A binder for this site on an alphaproteobacterial 8-oxo-dGTP diphosphatase had to cover exposed, largely hydrophobic strands while accommodating the prolines and charged residues around them. Burying such a surface generally pays only when the shapes match and polar groups keep a partner or access to water.

Target sequence: MLITEADTSPPVPSDGCWNAPEPPPGAGRPIVLVAAAALVDADGRVLLTRRPEGKTMAGLWEFPGGKVGDGETPEEALVRELEEELGIDTRRSCLAPIGFASHAYADFHLLMPLYVCRTWQGTPHAREGQELAWVRPARLGDYAMPPADAPLVPLLRDLL

Starting 83-residue minibinder: GEAEQRRRVLRALARFAAQMPPIHRSQLEQFYQVLRVAGFSDEEIVEFMRTRMLEAMPEEHREQFRRELEAFLRRYLPGFAGR

Modelled complex:
Amino acid sequence: MLITEADTSPPVPSDGCWNAPEPPPGAGRPIVLVAAAALVDADGRVLLTRRPEGKTMAGLWEFPGGKVGDGETPEEALVRELEEELGIDTRRSCLAPIGFASHAYADFHLLMPLYVCRTWQGTPHAREGQELAWVRPARLGDYAMPPADAPLVPLLRDLL
Amino acid sequence: GEAEQRRRVLRALARFAAQMPPIHRSQLEQFYQVLRVAGFSDEEIVEFMRTRMLEAMPEEHREQFRRELEAFLRRYLPGFAGR
């Protein structure tokens, strides 16, 4: 239910430069929810995948994951997508949320929760023609990424 | 419609938020900022934080979450603080 009433008292600014973010241009675009994983191996490296030719943003490196379907949680979608893309089996309890990205594309707004995952069965391998790279967190900035994924790099460098 | 889609998105994100380590104010700022960029209003975001995020938190973390949320609201959205 929408909030329909507010106090008539004027708001009191906090000391110094309190700022609500400005409303985004693109309000009203359909929202696409995507769940993504930073898979971290025993050496502390993070898996990136590079999209194959013929896909949107081909040639860019991204965290593996995919769209959250109707009726799934982000964790359920991510477990399904990691098996489909990489052939690994993990559990929702092995997915630790660490943040999420928000990016306005021309026709839709992407919201992308990101999880760290350190535990799975199987060896990640490309099942959809993608390239794979295991990358130290300090070197993630060397990889060209979609605009949604790139801002997550500093978060991972700080936490890993 | 659009409002229903936004509610479905927030419902899906509530579990994500509940699995995070105890919420710090900087994480609430991040949630707020990304939801505002996605087009959610202050009212929608505060209602989401006070209801669905709180309800999704494990019981042992709810009091800490309330304290962090109230501190966030006092600093950034004082018209919502104390409700």

All structures and binding outcomes here were computed predictions, not measurements. Each mutant was built on and compared with the reference, meaning the best design up to that point.

The first mutant was R15L/R36Y/V37Y/A38Y. In the binder, Arg15 on helix 1 had rested on target Thr73, while on helix 2 Arg36 hydrogen-bonded to the backbone of target Pro21, Val37 touched target His109, and Ala38 met target His109 and Leu111. For this binder, the set was predicted to hinder binding. No reliable pose emerged, though three consecutive tyrosines may have crowded the end of helix 2.

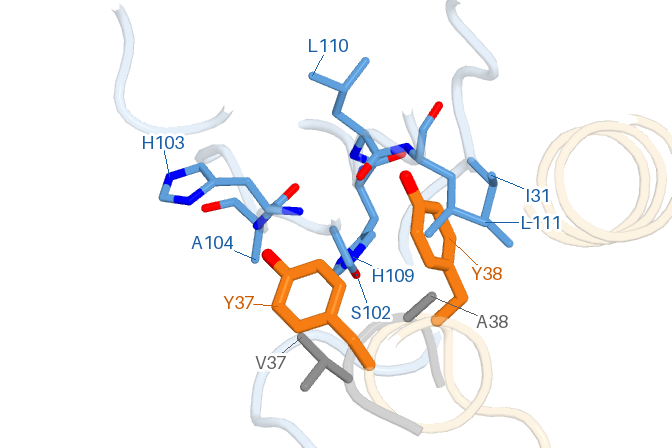
V37Y and A38Y, overlaid on the earlier pose near target His109 and Leu111, with old side chains gray, new ones orange and target residues blue. Throughout, dashed lines are the polar contacts of just the one model drawn; the text counts only contacts that most of the models share.

R15E/P78M reversed the charge of binder Arg15, which had sat near target Arg92, and replaced a loop proline with no steady target contact. What the pair did in the model, basically, was reduce binding. Removing a repulsion looked reasonable on paper, but the binder could not be placed with confidence, and the cause stayed unclear.

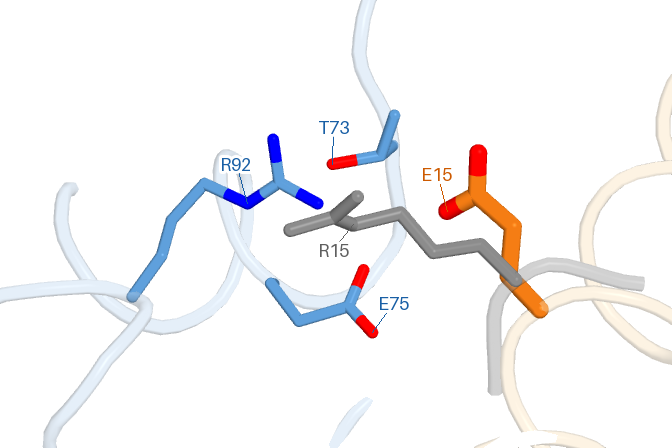
R15E beside target Thr73, Glu75 and Arg92.

E2R/F16W/A38I/L77R enlarged binder Ala38 and Phe16, whose ring had reached from helix 1 to target Pro97, Gly99, Phe100, Pro113 and Tyr115. Binder Glu2 had hydrogen-bonded to the backbone of target Gly28, whereas binder Leu77 had no regular partner. The substitutions left the predicted hold looser than the reference's. The pose was uncertain, so excess bulk against the strands was only a possible explanation.

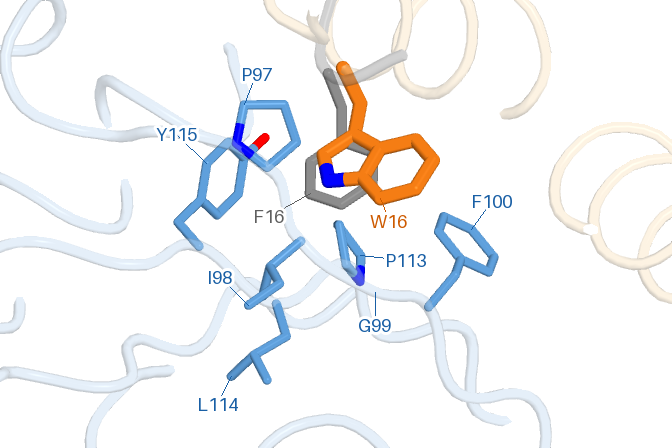
F16W among target Pro97, Phe100, Pro113 and Tyr115.

Q5R/F16W/M20I/Y76W put the same tryptophan in different company. Binder Gln5 had hydrogen-bonded to the backbone of target Ile31, and binder Met20 and Tyr76 had touched target Pro97 and Trp18, respectively. With these substitutions present, the hold was expected to loosen. Again there was no dependable pose. Both mutants containing F16W had lost, which cast suspicion on the larger ring without isolating it.

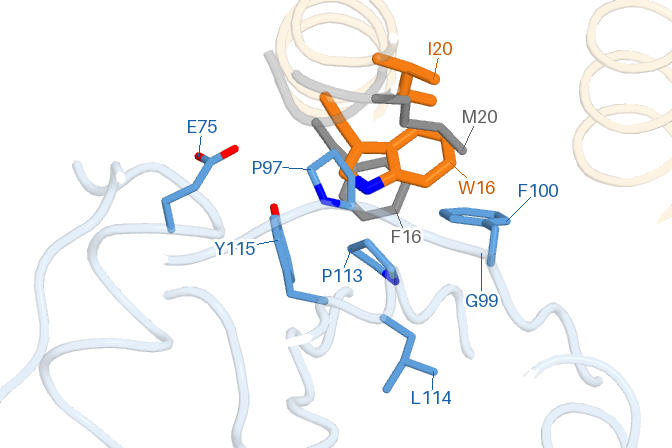
F16W and M20I near target Pro97, Phe100 and Tyr115.

F31Y/L35D altered helix 2, where binder Phe31 had leaned on target Phe100 and binder Leu35 had grazed target Leu111. The modeling suggested that the pair loosened binding relative to the reference. New contacts could not be assigned, but added polarity, especially a carboxylate, was plausibly costly in these greasy surroundings.

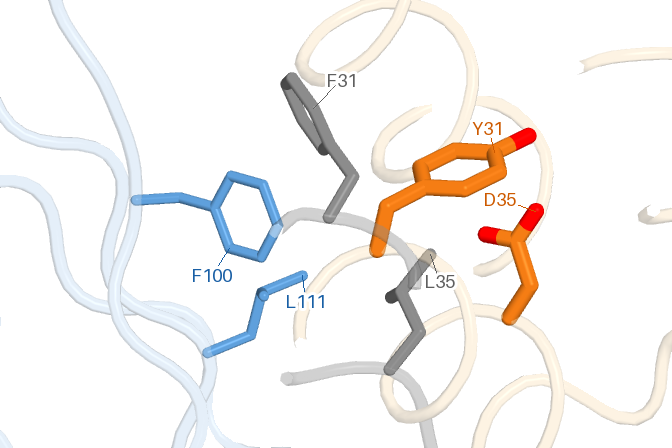
F31Y and L35D with target Phe100 and Leu111.

In R6V/Q19F/E43M/E44W, binder Arg6 had touched target Ile31, and binder Gln19 had hydrogen-bonded to target Glu75 while resting on Pro97. The helix 3 glutamates had no lasting target contacts. Set against the reference, this mutant was a weaker predicted binder. Its placement was unresolved, although phenylalanine could not have supplied glutamine's side-chain hydrogen bonding.

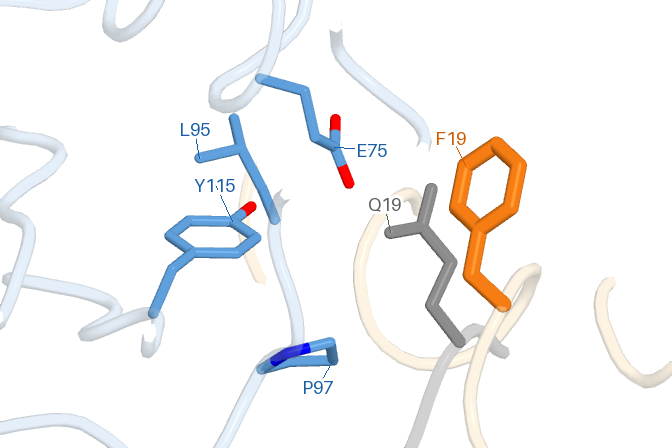
Q19F, overlaid on the earlier pose, near target Glu75, Leu95, Pro97 and Tyr115.

R15K/Q30L/A38L/R75M kept a positive charge beside target Thr73 and lengthened the binder alanine facing target His109 and Leu111. Binder Gln30 and Arg75 had not consistently touched the target. For this binder, the combination hindered computed binding and gave no trustworthy pose. Every enlargement of Ala38 so far had accompanied a loss, hinting at limited room.

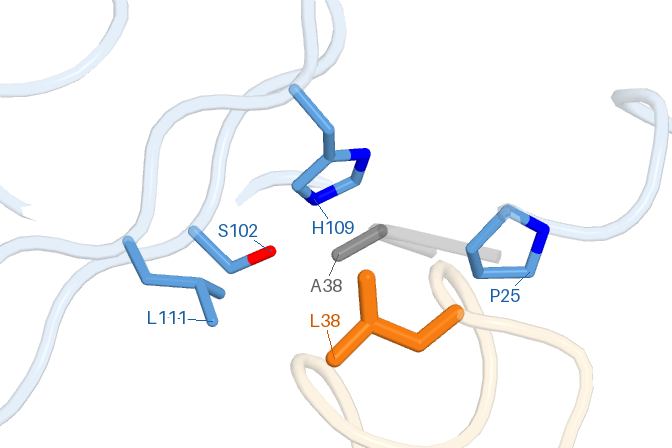
A38L near target Pro25, Ser102, His109 and Leu111.

E43I/R75T removed charges from binder helices 3 and 4, at positions without steady target partners. Its basic effect was to reduce predicted binding. With no reliable pose, contacts did not explain this, though β-branched residues like these tend to suit helices poorly.

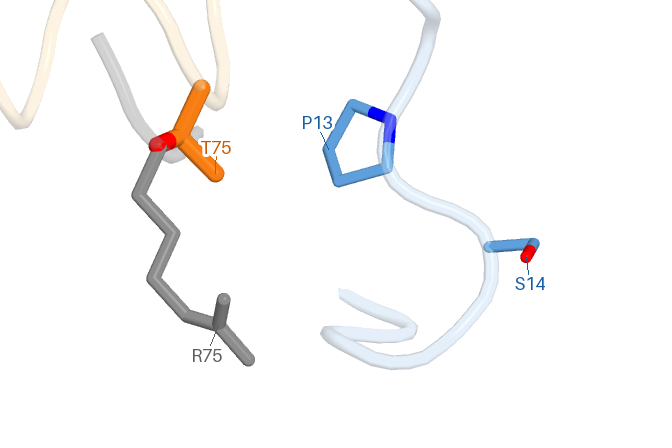
R75T with target Pro13 and Ser14.

Y32T/L35A/Y76A/P78A trimmed the binder tyrosines that had met target Pro21 and Trp18, along with the binder's lightly engaged Leu35 and unengaged Pro78. The trimming left the modeled hold looser. No convincing arrangement emerged, and the cost may have come from lost aromatic surface or poorer internal packing. The starting design remained the reference.

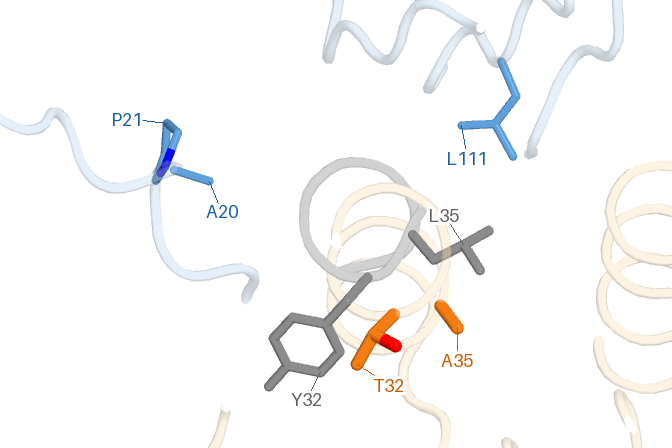
Y32T and L35A near target Ala20, Pro21 and Leu111.

F16P/V34M replaced the binder ring lying among target Pro97, Phe100 and their neighbors, plus the helix 2 valine that had touched target Phe100 and Ser102 and made a backbone hydrogen bond to the latter. The modeled complex suggested that the pair tightened binding greatly, and it became the reference.

In a shifted pose, binder Pro16 still met target Pro97, Phe100, Pro113 and Tyr115, while binder Met34 reached target Leu111 as well as Phe100 and Ser102. Binder Leu13 and Ala17 gained contact with target Phe100, and binder Met20 with target Ile98, although binder Val37 eased off target His109. Proline usually disturbs a helix, but its compact ring may have let helix 1 settle closer as flexible methionine filled nearby space. Neither substitution was tested alone.

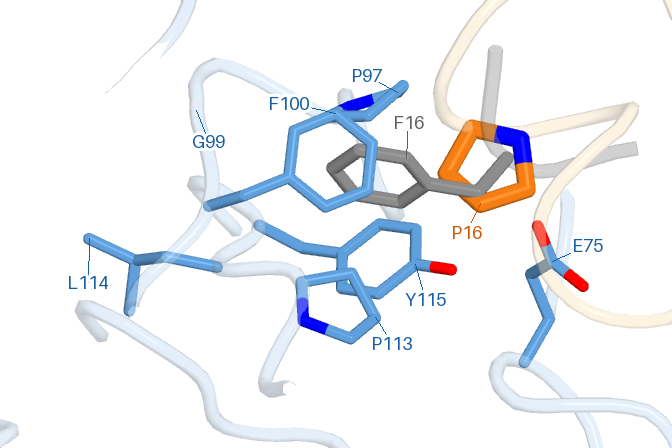
F16P among target Pro97, Phe100, Pro113 and Tyr115.

On that background, R15E/V37E introduced acids where binder Arg15 had brushed target Glu75 and binder Val37 had skimmed target Pro24 and His109. With both present, the hold was predicted to loosen. The glutamates made only glancing contacts, and as the pose moved, binder Pro16 and Arg36 lost their packing against target Pro113 and Pro21. Uncompensated repulsion from target Glu75 may have contributed.

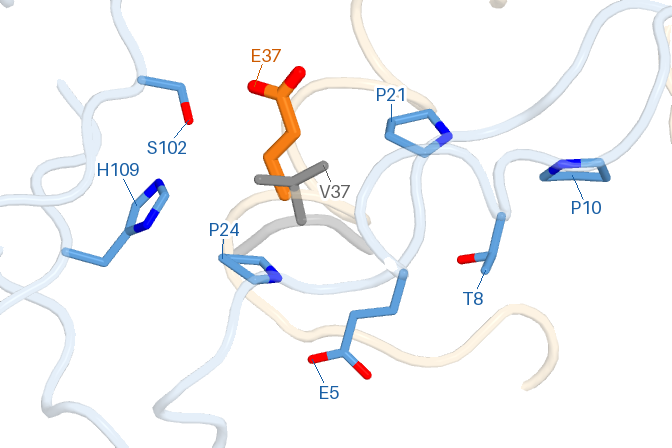
V37E near target Pro21, Pro24, Ser102 and His109.

R15E/Q19K/V37E/R52T repeated those substitutions and also changed binder Gln19, then resting on target Pro97, and binder Arg52, on helix 3 without a steady target contact. Set against the reference, this mutant was a stronger predicted binder, and all four substitutions were carried forward.

Binder Lys19 formed a salt bridge with target Glu75 and kept the Pro97 contact. In the adjusted pose, binder Glu37 made backbone hydrogen bonds to target Gly26 and His109, while some packing disappeared, including binder Ala17 against target Phe100. Binder Glu15 lay close to target Glu75, so the lysine plausibly offset that repulsion. The difference from the preceding mutant lay in Q19K and R52T together, with the salt bridge the likelier explanation.

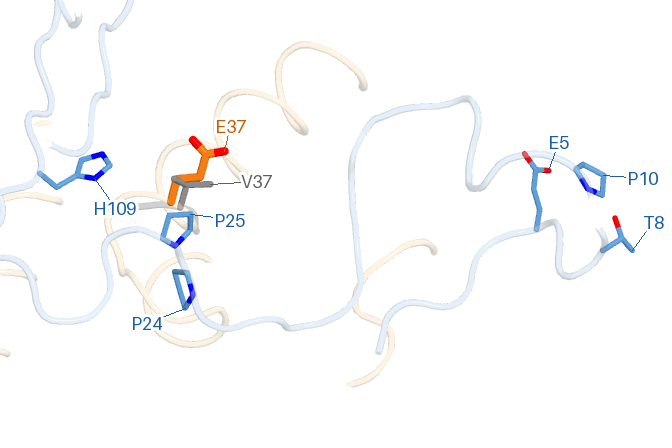
V37E near target Pro24, Pro25 and His109.

E29Y/R36L/A38V/Y76R largely concerned target Trp18, which binder Glu29 had grazed and binder Arg36 and Tyr76 had pressed against. Arg36 had also hydrogen-bonded to the backbone of target Glu22, and binder Ala38 still faced target His109 and Leu111. For this binder, the set was predicted to hinder binding.

Binder Val38 added target Ile31, but Tyr29, Leu36 and Arg76 of the binder found no stable partners. The pose shifted, breaking the Lys19 salt bridge and separating binder Tyr32 from target Trp18. These losses probably outweighed the new packing.

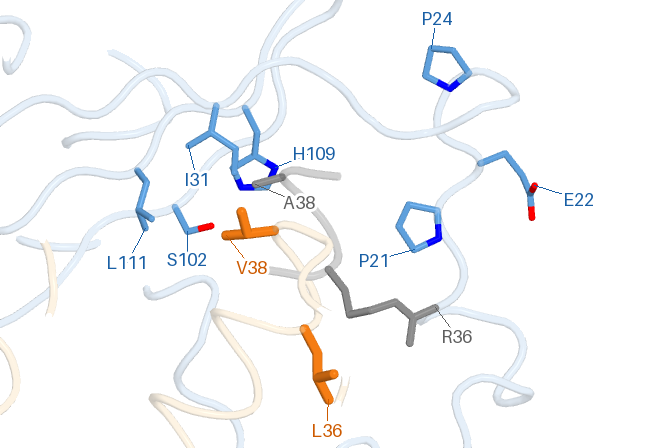
A38V and R36L near target Glu22, Ile31, His109 and Leu111.

In A12R/M34Q/G39A/Y76W, binder Ala12 had touched target Pro74, and binder Met34 had covered target Phe100, Ser102 and Leu111. The binder's loop Gly39 had skimmed target Pro24 and Ala27, and its Tyr76 had met target Trp18. What the set did, basically, was reduce computed binding.

Several contacts nevertheless appeared: binder Arg12, Ala39 and Trp76 packed against target Leu33, Ala27 and Val12, respectively. Binder Gln34 hydrogen-bonded to target Phe100 and Ser102 but lost Leu111. An amide may have been a poor exchange for methionine on this hydrophobic patch, although the other substitutions could have shared the blame.

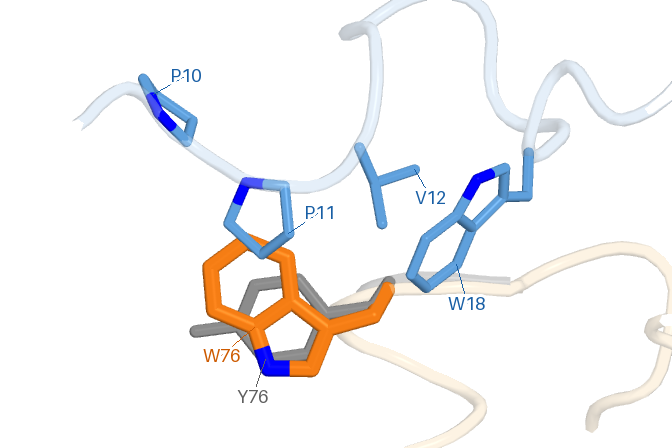
Y76W near target Val12 and Trp18, with the old binder overlaid on the new pose.

M20I/A38G changed the binder's loop methionine, which had spanned target Pro97 through Phe100, and removed the methyl facing target His109 and Leu111. The pair left the predicted hold about as it was, and the reference stayed. Binder Ile20 kept the same partners, while Gly38 only brushed target Ile31 and His109. Gains elsewhere, including binder Arg6 on target Ile31 and binder Glu15 on target Thr73, may have balanced the missing methyl.

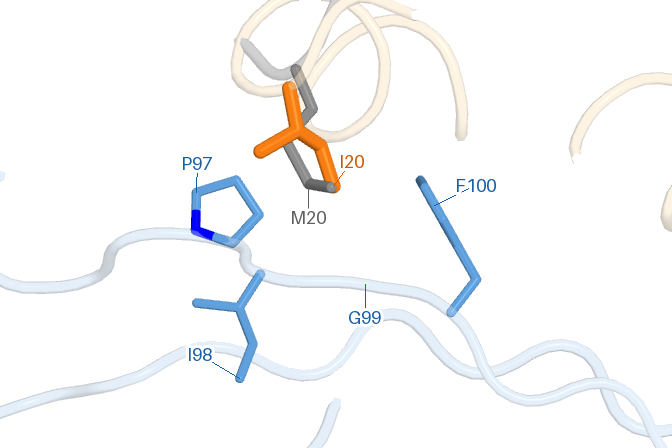
M20I along target Pro97, Ile98, Gly99 and Phe100.

The best design overall carried R15E/F16P/Q19K/V34M/V37E/R52T. It had a confidently modeled interface and was predicted to bind far better than the start.

Final sequence: GEAEQRRRVLRALAEPAAKMPPIHRSQLEQFYQMLREAGFSDEEIVEFMRTTMLEAMPEEHREQFRRELEAFLRRYLPGFAGR

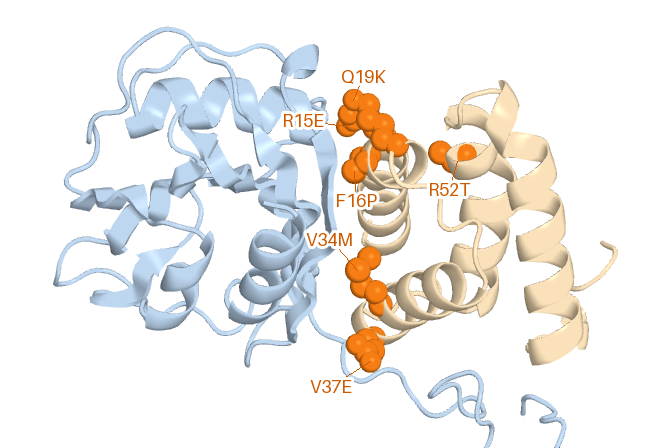
The whole final complex, with the target pale blue, the binder pale orange and side chains differing from the start as orange spheres.

The predictions favored well-fitted hydrophobic coverage around target Phe100, supplied by binder Leu13, Pro16, Met20, Phe31 and Met34. Compact proline at binder position 16 paired with long, nonpolar methionine at 34 gave the largest gain, and isoleucine appeared tolerable at 20. At the rim, they favored binder Lys19 beside target Glu75, a small residue at binder 38, backbone hydrogen bonding at 37, and binder Tyr32, Arg36 and Tyr76 around target Trp18. With the caveat that every mutant combined substitutions, they argued against extra bulk at 16 or 38, polar groups at 34 or 35, an unpartnered acid near target Glu75, and stripping away the contacts with target Trp18.